Substitutions in a nanobody against a Fido domain-containing protein

The target is a Fido domain-containing protein from the DPANN group.

Target sequence: MLEKNEVIKMKKNGIIILDKEEIIETNKIFNSGKLINESLDFLEAKIKAKKLRKDIKESIAAIACIYWNEIIINHPFIDGNKRTSVEVMLNFLHSNNFRIKCEMNSLIYMSLKIANKDIPQEKLIAWVLEKLEARK

Starting nanobody, numbered sequentially along the chain: QVQLVESGGGLVQAGGSLRLSCAASGSTVEFSYMGWYRQAPGKERELVAAIDDSGTEIYYADSVKGRFTISRDNAKNTVYLQMNSLKPEDTAVYYCAALEPGSPNFYWGQGTQVTVSS

Predicted starting complex, target first:
Amino acid sequence: MLEKNEVIKMKKNGIIILDKEEIIETNKIFNSGKLINESLDFLEAKIKAKKLRKDIKESIAAIACIYWNEIIINHPFIDGNKRTSVEVMLNFLHSNNFRIKCEMNSLIYMSLKIANKDIPQEKLIAWVLEKLEARK
Amino acid sequence: QVQLVESGGGLVQAGGSLRLSCAASGSTVEFSYMGWYRQAPGKERELVAAIDDSGTEIYYADSVKGRFTISRDNAKNTVYLQMNSLKPEDTAVYYCAALEPGSPNFYWGQGTQVTVSS
Repeated sequence: MLEKNEVIKMKKNGIIILDKEEIIETNKIFNSGKLINESLDFLEAKIKAKKLRKDIKESIAAIACIYWNEIIINHPFIDGNKRTSVEVMLNFLHSNNFRIKCEMNSLIYMSLKIANKDIPQEKLIAWVLEKLEARK
Repeated sequence: QVQLVESGGGLVQAGGSLRLSCAASGSTVEFSYMGWYRQAPGKERELVAAIDDSGTEIYYADSVKGRFTISRDNAKNTVYLQMNSLKPEDTAVYYCAALEPGSPNFYWGQGTQVTVSS
């Protein structure tokens, strides 16, 4: 019996990145974890290629929004994509010692705006950044 | 109906070069991401390189960094992979893939064989 979970497997300039398997495991909380496309590979590639902002907090907000937006928009799972996107984003923030200060209903409403393509990425980043705080 | 068609594969000696092309037909939409996967016999398919719609966010697998260059021509809906300093380990079927913007639609080419002999 050799189960050893490494929370910190990938880093991008000191930022902890969640991998494809962790996203799949998150969907299993809400659905089957079964993929209907390979967009998670491109999600990982996009995050690895992302040019970081000078401020670490701004970079964290930008990456959080990539997880949130791309999982909703590209619909990698049979079901549970909105709930998975939120949970993956929150797990990413937690792993990097941040949390988002808002009610869950706000995350649900913003997820609907993402799904309806009603919010530009920079506005989503600004919204997250405004509510982002360091954990202690 | 979107189809991705790869070309440019073949047999080459180690140290040589090949240029792969992948043209999308049946759509005028710019794909949000295009990329190249490869699959060697008995191995899992792996993403080798990817490029976003603007051409400014580019990913390479560690095994090909410095040797492979991905580029795209949005006017032609075509993505290219310039493969230099080829090694026998690069032998695989190479697949083009594309992600339709704002959609779960993910498209695959049928693959092109690249064989690198010593």

Nothing here is measured in a laboratory: both structures and binding effects are computational predictions.

The first round changes binder tyrosine 33 to glycine in CDR1, the first complementarity-determining loop, where the tyrosine rests against target Phe42 and Lys46. Binding-wise, the variant is predicted to be improved. Gly33 only grazes Phe42, and binder Leu99 loses its contact with that ring. Lost contacts do not explain a gain, though the rigid tyrosine may have fitted awkwardly. This variant becomes the incumbent, the best design so far and the basis for further substitutions.

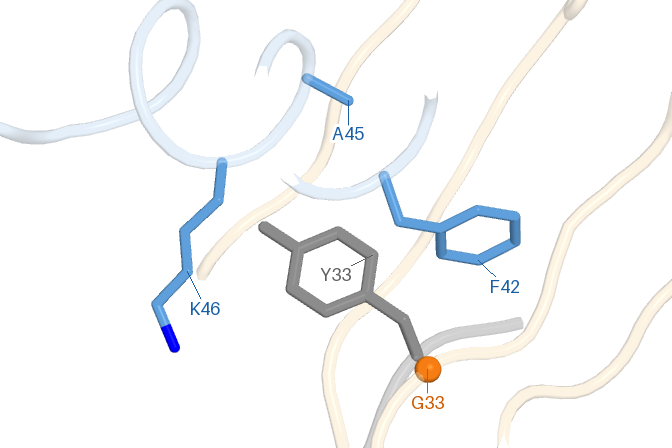
Tyrosine 33 to glycine, with the old side chain in gray, the new residue in orange, and target Phe42, Ala45 and Lys46 in blue. Dashes in these pictures mark polar contacts in a single prediction; a bond that most other predictions lack is treated as absent in the text.

Round two changes glycine 35 to arginine, at a CDR1 position that lightly brushes target Phe42. In silico, affinity declines sharply relative to the incumbent. No reliable bound arrangement emerges, so there are no new contacts to inspect. A long, charged side chain probably lacks room so near the target's ring. Gly35 stays.

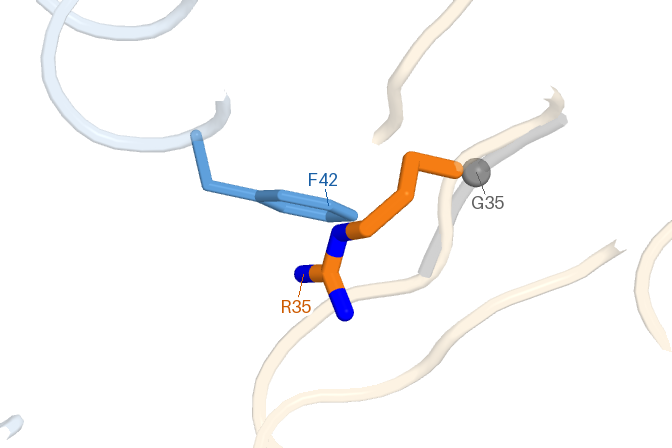
Glycine 35 to arginine, laid onto the earlier design's pose, with target Phe42.

Round three changes tyrosine 59 to valine in CDR2, where the tyrosine lies against target Ala45 and Lys48. Carrying valine, the binder is expected to attach far less firmly. It cannot be placed on the target with confidence. The short, branched valine plausibly fails to reach the surface that the ring covers, and Tyr59 is retained.

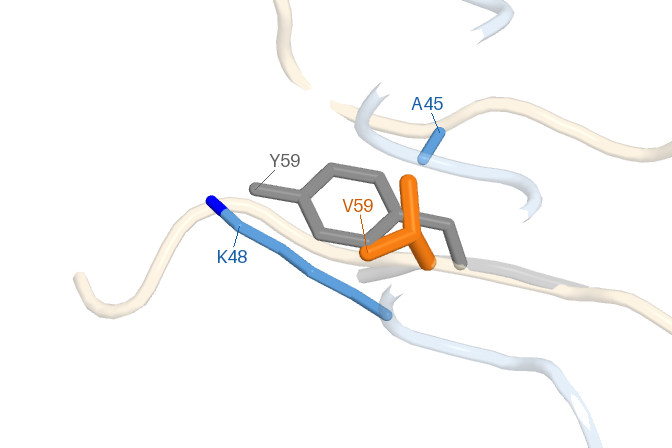
Tyrosine 59 to valine, with target Ala45 and Lys48.

Round four combines glutamate 57 to tyrosine in CDR2 with glycine 102 to asparagine in CDR3. The glutamate forms a salt bridge with target Lys50, while the glycine skims target Ile73, Asn74 and Lys117. Predicted binding is improved. Tyr57 lies across target Lys46, Ala49 and Lys50, and Asn102 meets Lys117 while making a backbone-to-backbone hydrogen bond with Ile73. Lysines have long hydrocarbon stems, so a ring covering them may be worth more than an exposed salt bridge. Neither substitution can be credited alone, however, and both enter the incumbent.

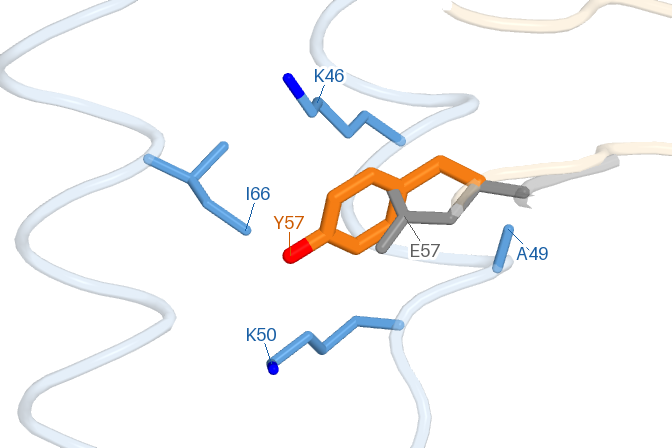
Glutamate 57 to tyrosine, with target Lys46, Ala49, Lys50 and Ile66.

Round five changes proline 101 to lysine, at a CDR3 position with no persistent target contact. In silico, affinity improves over the incumbent. The lysine finds no lasting partner either. Meanwhile, binder Ala50 loses contact with target Phe42, and binder Ser103 loses a backbone hydrogen bond with target Ile73. The contacts leave the gain unexplained, although removing proline's backbone constraint might let the loop settle more comfortably. Lys101 is carried forward.

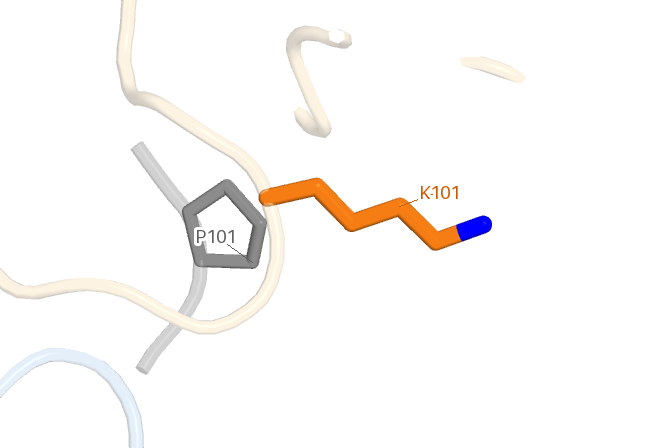
Proline 101 to lysine, with no target residue near enough to be drawn.

Round six changes leucine 99 to aspartate in CDR3, where the leucine nestles against target Ser39, Phe42 and Asn74. With aspartate, the binder is predicted to attach less firmly. Asp99 keeps Ser39 and Phe42 but loses Asn74, while binder Ala50 returns to Phe42. The likely cost is stripping water from a carboxylate beside an aromatic ring, without a compensating salt bridge. Leu99 remains.

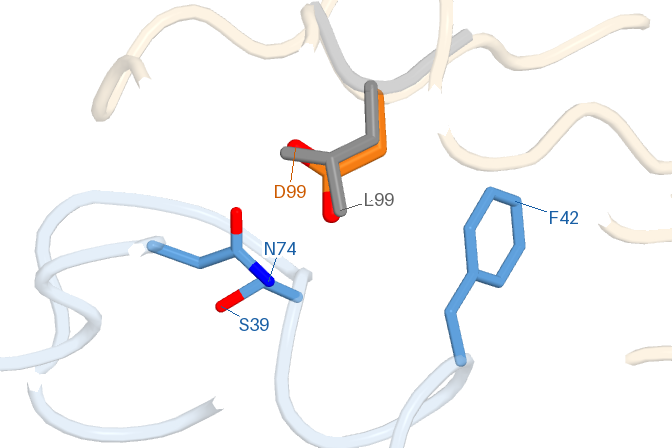
Leucine 99 to aspartate, with target Ser39, Phe42 and Asn74.

Round seven pairs asparagine 102 to leucine with proline 104 to tryptophan, both in CDR3. The asparagine sits against target Lys117, and the proline touches target His75 and makes a backbone hydrogen bond to target Asn37. Binding-wise, the modelled variant is impaired. Trp104 keeps the proline's interactions, reaches target Asn74 and hydrogen-bonds to the backbone of target Ile73, but Leu102 hardly meets Lys117. Elsewhere, target Phe42 gains binder Ala50 and loses binder Tyr37, and binder Phe106 leaves target Ser39. These losses may outweigh the additions, though the blame cannot be divided between the substitutions. Neither is kept.

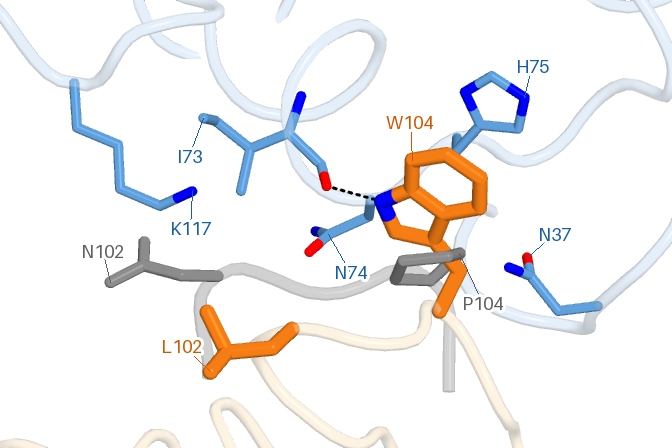
Proline 104 to tryptophan and asparagine 102 to leucine, with target Asn37, Ile73, Asn74, His75 and Lys117.

Round eight combines glycine 33 to leucine in CDR1 with tyrosine 57 to arginine in CDR2. The glycine grazes target Phe42, and the tyrosine covers target Lys46, Ala49 and Lys50. Computed affinity falls far below the incumbent's, and no dependable complex is obtained. Arginine could be repelled by the lysines, or the branched leucine could crowd Phe42, but this round cannot distinguish the two. Both are dropped.

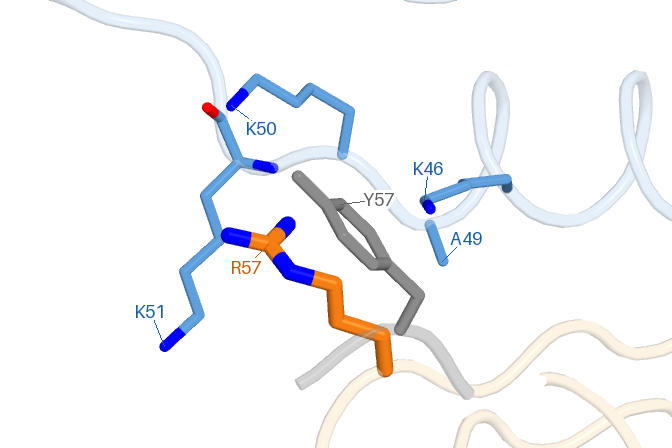
Tyrosine 57 to arginine, with target Lys46, Ala49, Lys50 and Lys51.

Round nine changes tyrosine 59 to phenylalanine, revisiting the CDR2 ring that touches target Ala45 and Lys48. Carrying phenylalanine, the binder is expected to attach with about equal firmness. Phe59 preserves both contacts. Read alongside the valine result, this suggests that the ring matters and its hydroxyl contributes little. The incumbent keeps Tyr59.

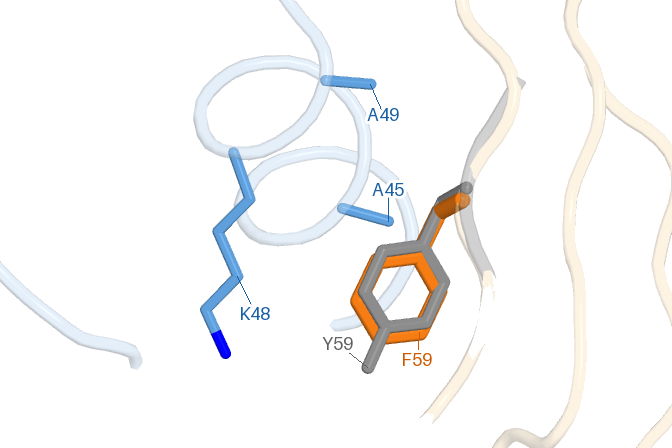
Tyrosine 59 to phenylalanine, with target Ala45, Lys48 and Ala49.

Round ten joins methionine 34 to leucine in CDR1 with phenylalanine 106 to tyrosine in CDR3. The methionine scarcely reaches target Phe42, whereas the phenylalanine presses against target Asn37, Glu38, Ser39 and Phe42. Predicted binding is severely impaired. Leu34 remains marginal, Tyr106 loses Ser39, and binder Tyr37 and Leu99 both come away from Phe42, although binder Ala50 gains that contact. The added hydroxyl may disturb a snug cluster, but the substitution at 34 could also shift the nanobody's own packing. Neither is adopted.

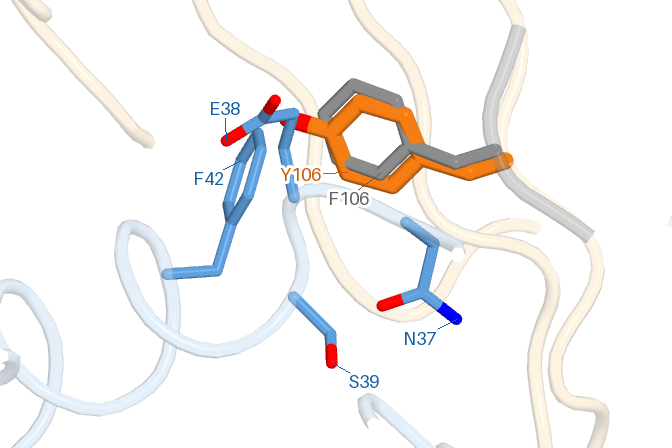
Phenylalanine 106 to tyrosine, with target Asn37, Glu38, Ser39 and Phe42.

Round eleven changes glycine 33 to methionine, at the CDR1 site that just brushes target Phe42. In silico, affinity rises above the incumbent's. Met33 now packs against Phe42, as does binder Ala50, while binder Tyr37 loses that contact. Flexible, unbranched methionine can probably adapt to a space that suits tyrosine poorly. That reading also fits the leucine variant, although its second substitution clouds the comparison. Met33 joins the incumbent.

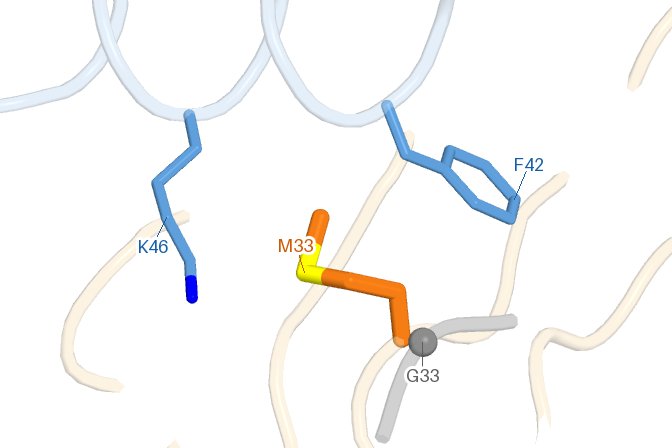
Glycine 33 to methionine, with target Phe42 and Lys46.

Round twelve changes tyrosine 57 to leucine in CDR2, where the ring spans target Lys46, Ala49 and Lys50. With leucine, the binder is predicted to hold about as firmly. Leu57 retains Lys46 and Ala49 but no longer reaches Lys50. Nonpolar contact with the first two seems sufficient, with no need for an aromatic ring. Tyr57 stays.

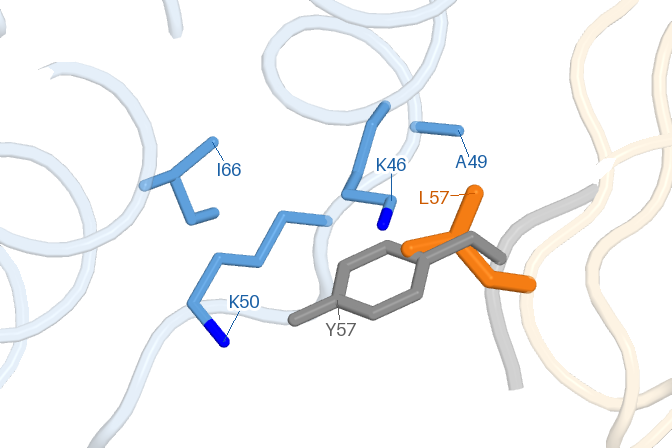
Tyrosine 57 to leucine, with target Lys46, Ala49, Lys50 and Ile66.

Round thirteen changes phenylalanine 106 to serine, replacing the CDR3 ring that lies against target Asn37, Glu38, Ser39 and Phe42. Binding-wise, the variant is computed to be impaired. Ser106 offers only a hydrogen bond to Glu38, and binder Leu99 loses target Asn74. A polar link, which must compete with water, apparently cannot repay the lost packing. Serine is set aside.

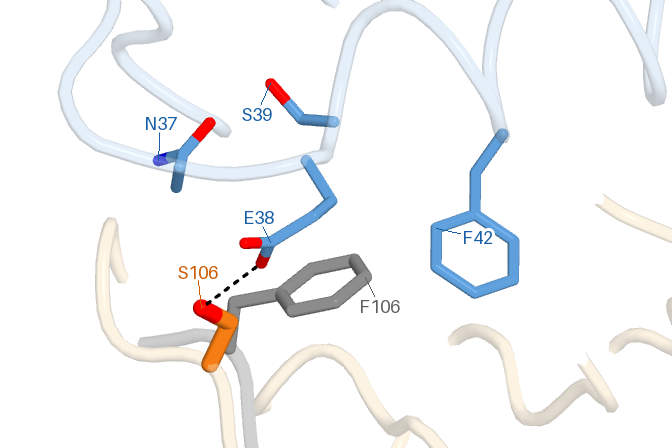
Phenylalanine 106 to serine, with target Asn37, Glu38, Ser39 and Phe42.

Round fourteen changes binder phenylalanine 106 to asparagine, starting from the same ring contacts. In silico, affinity declines relative to the incumbent. Asn106 touches target Asn37 and hydrogen-bonds to the backbone of target Glu38, and binder Leu99 again parts from target Asn74. Like serine, asparagine gives up target Ser39 and Phe42, which probably accounts for the decline. The incumbent is unchanged.

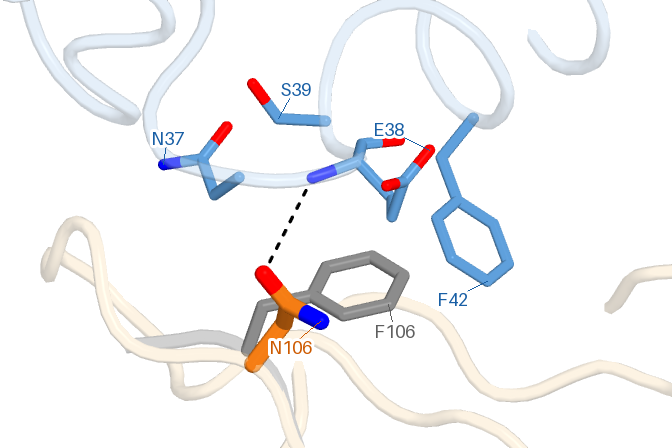
Phenylalanine 106 to asparagine, with target Asn37, Glu38, Ser39 and Phe42.

Round fifteen changes binder phenylalanine 106 to arginine, again where the ring meets target Asn37, Glu38, Ser39 and Phe42. Carrying arginine, the binder is expected to attach much less firmly. Its position on the target becomes uncertain. Although Glu38 offers an opposite charge, the site seems to need a compact nonpolar ring more than a long cation. Phe106 is retained.

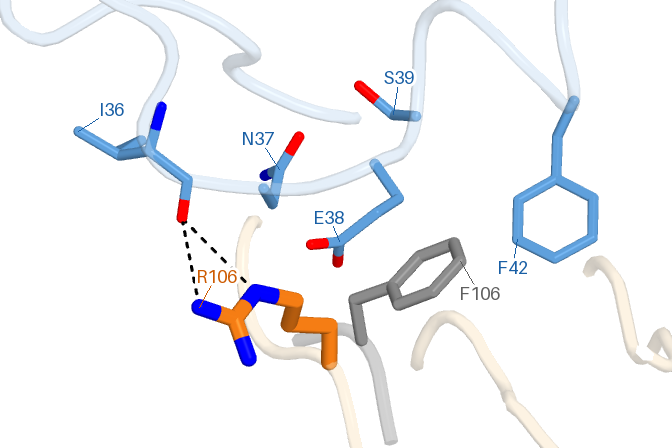
Phenylalanine 106 to arginine, with target Ile36, Asn37, Glu38, Ser39 and Phe42.

The best design overall is the incumbent from round eleven, carrying tyrosine 33 to methionine, glutamate 57 to tyrosine, proline 101 to lysine and glycine 102 to asparagine. Its predicted binding is far better than the starting nanobody's, and its interface is modelled with confidence.

Final sequence: QVQLVESGGGLVQAGGSLRLSCAASGSTVEFSMMGWYRQAPGKERELVAAIDDSGTYIYYADSVKGRFTISRDNAKNTVYLQMNSLKPEDTAVYYCAALEKNSPNFYWGQGTQVTVSS

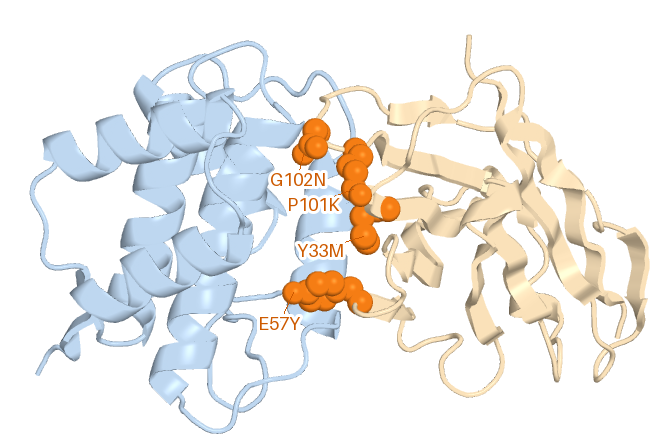
The whole final complex, with the target pale blue, the binder pale orange and the side chains that differ from the start as orange spheres.

The predictions favor a binder that surrounds target Phe42 with nonpolar side chains: flexible Met33, Leu99 and Phe106, supported by Leu47 and Ala50, which are never varied. Further along that target helix, they favor an aromatic ring at binder position 59 and tyrosine or leucine at 57. In CDR3, they prefer lysine to proline at 101, while the evidence for Asn102 and Pro104 comes only from paired substitutions. Framework Tyr37 and Trp108, also untested, meet target Asp41 and Glu38 respectively.

On the binder, the predictions argue against tyrosine at 33, arginine at 35, valine at 59, aspartate at 99, and small polar or positively charged side chains at 106. Around target Phe42, they favor keeping well-fitted nonpolar packing over trading it for a hydrogen bond or a charge.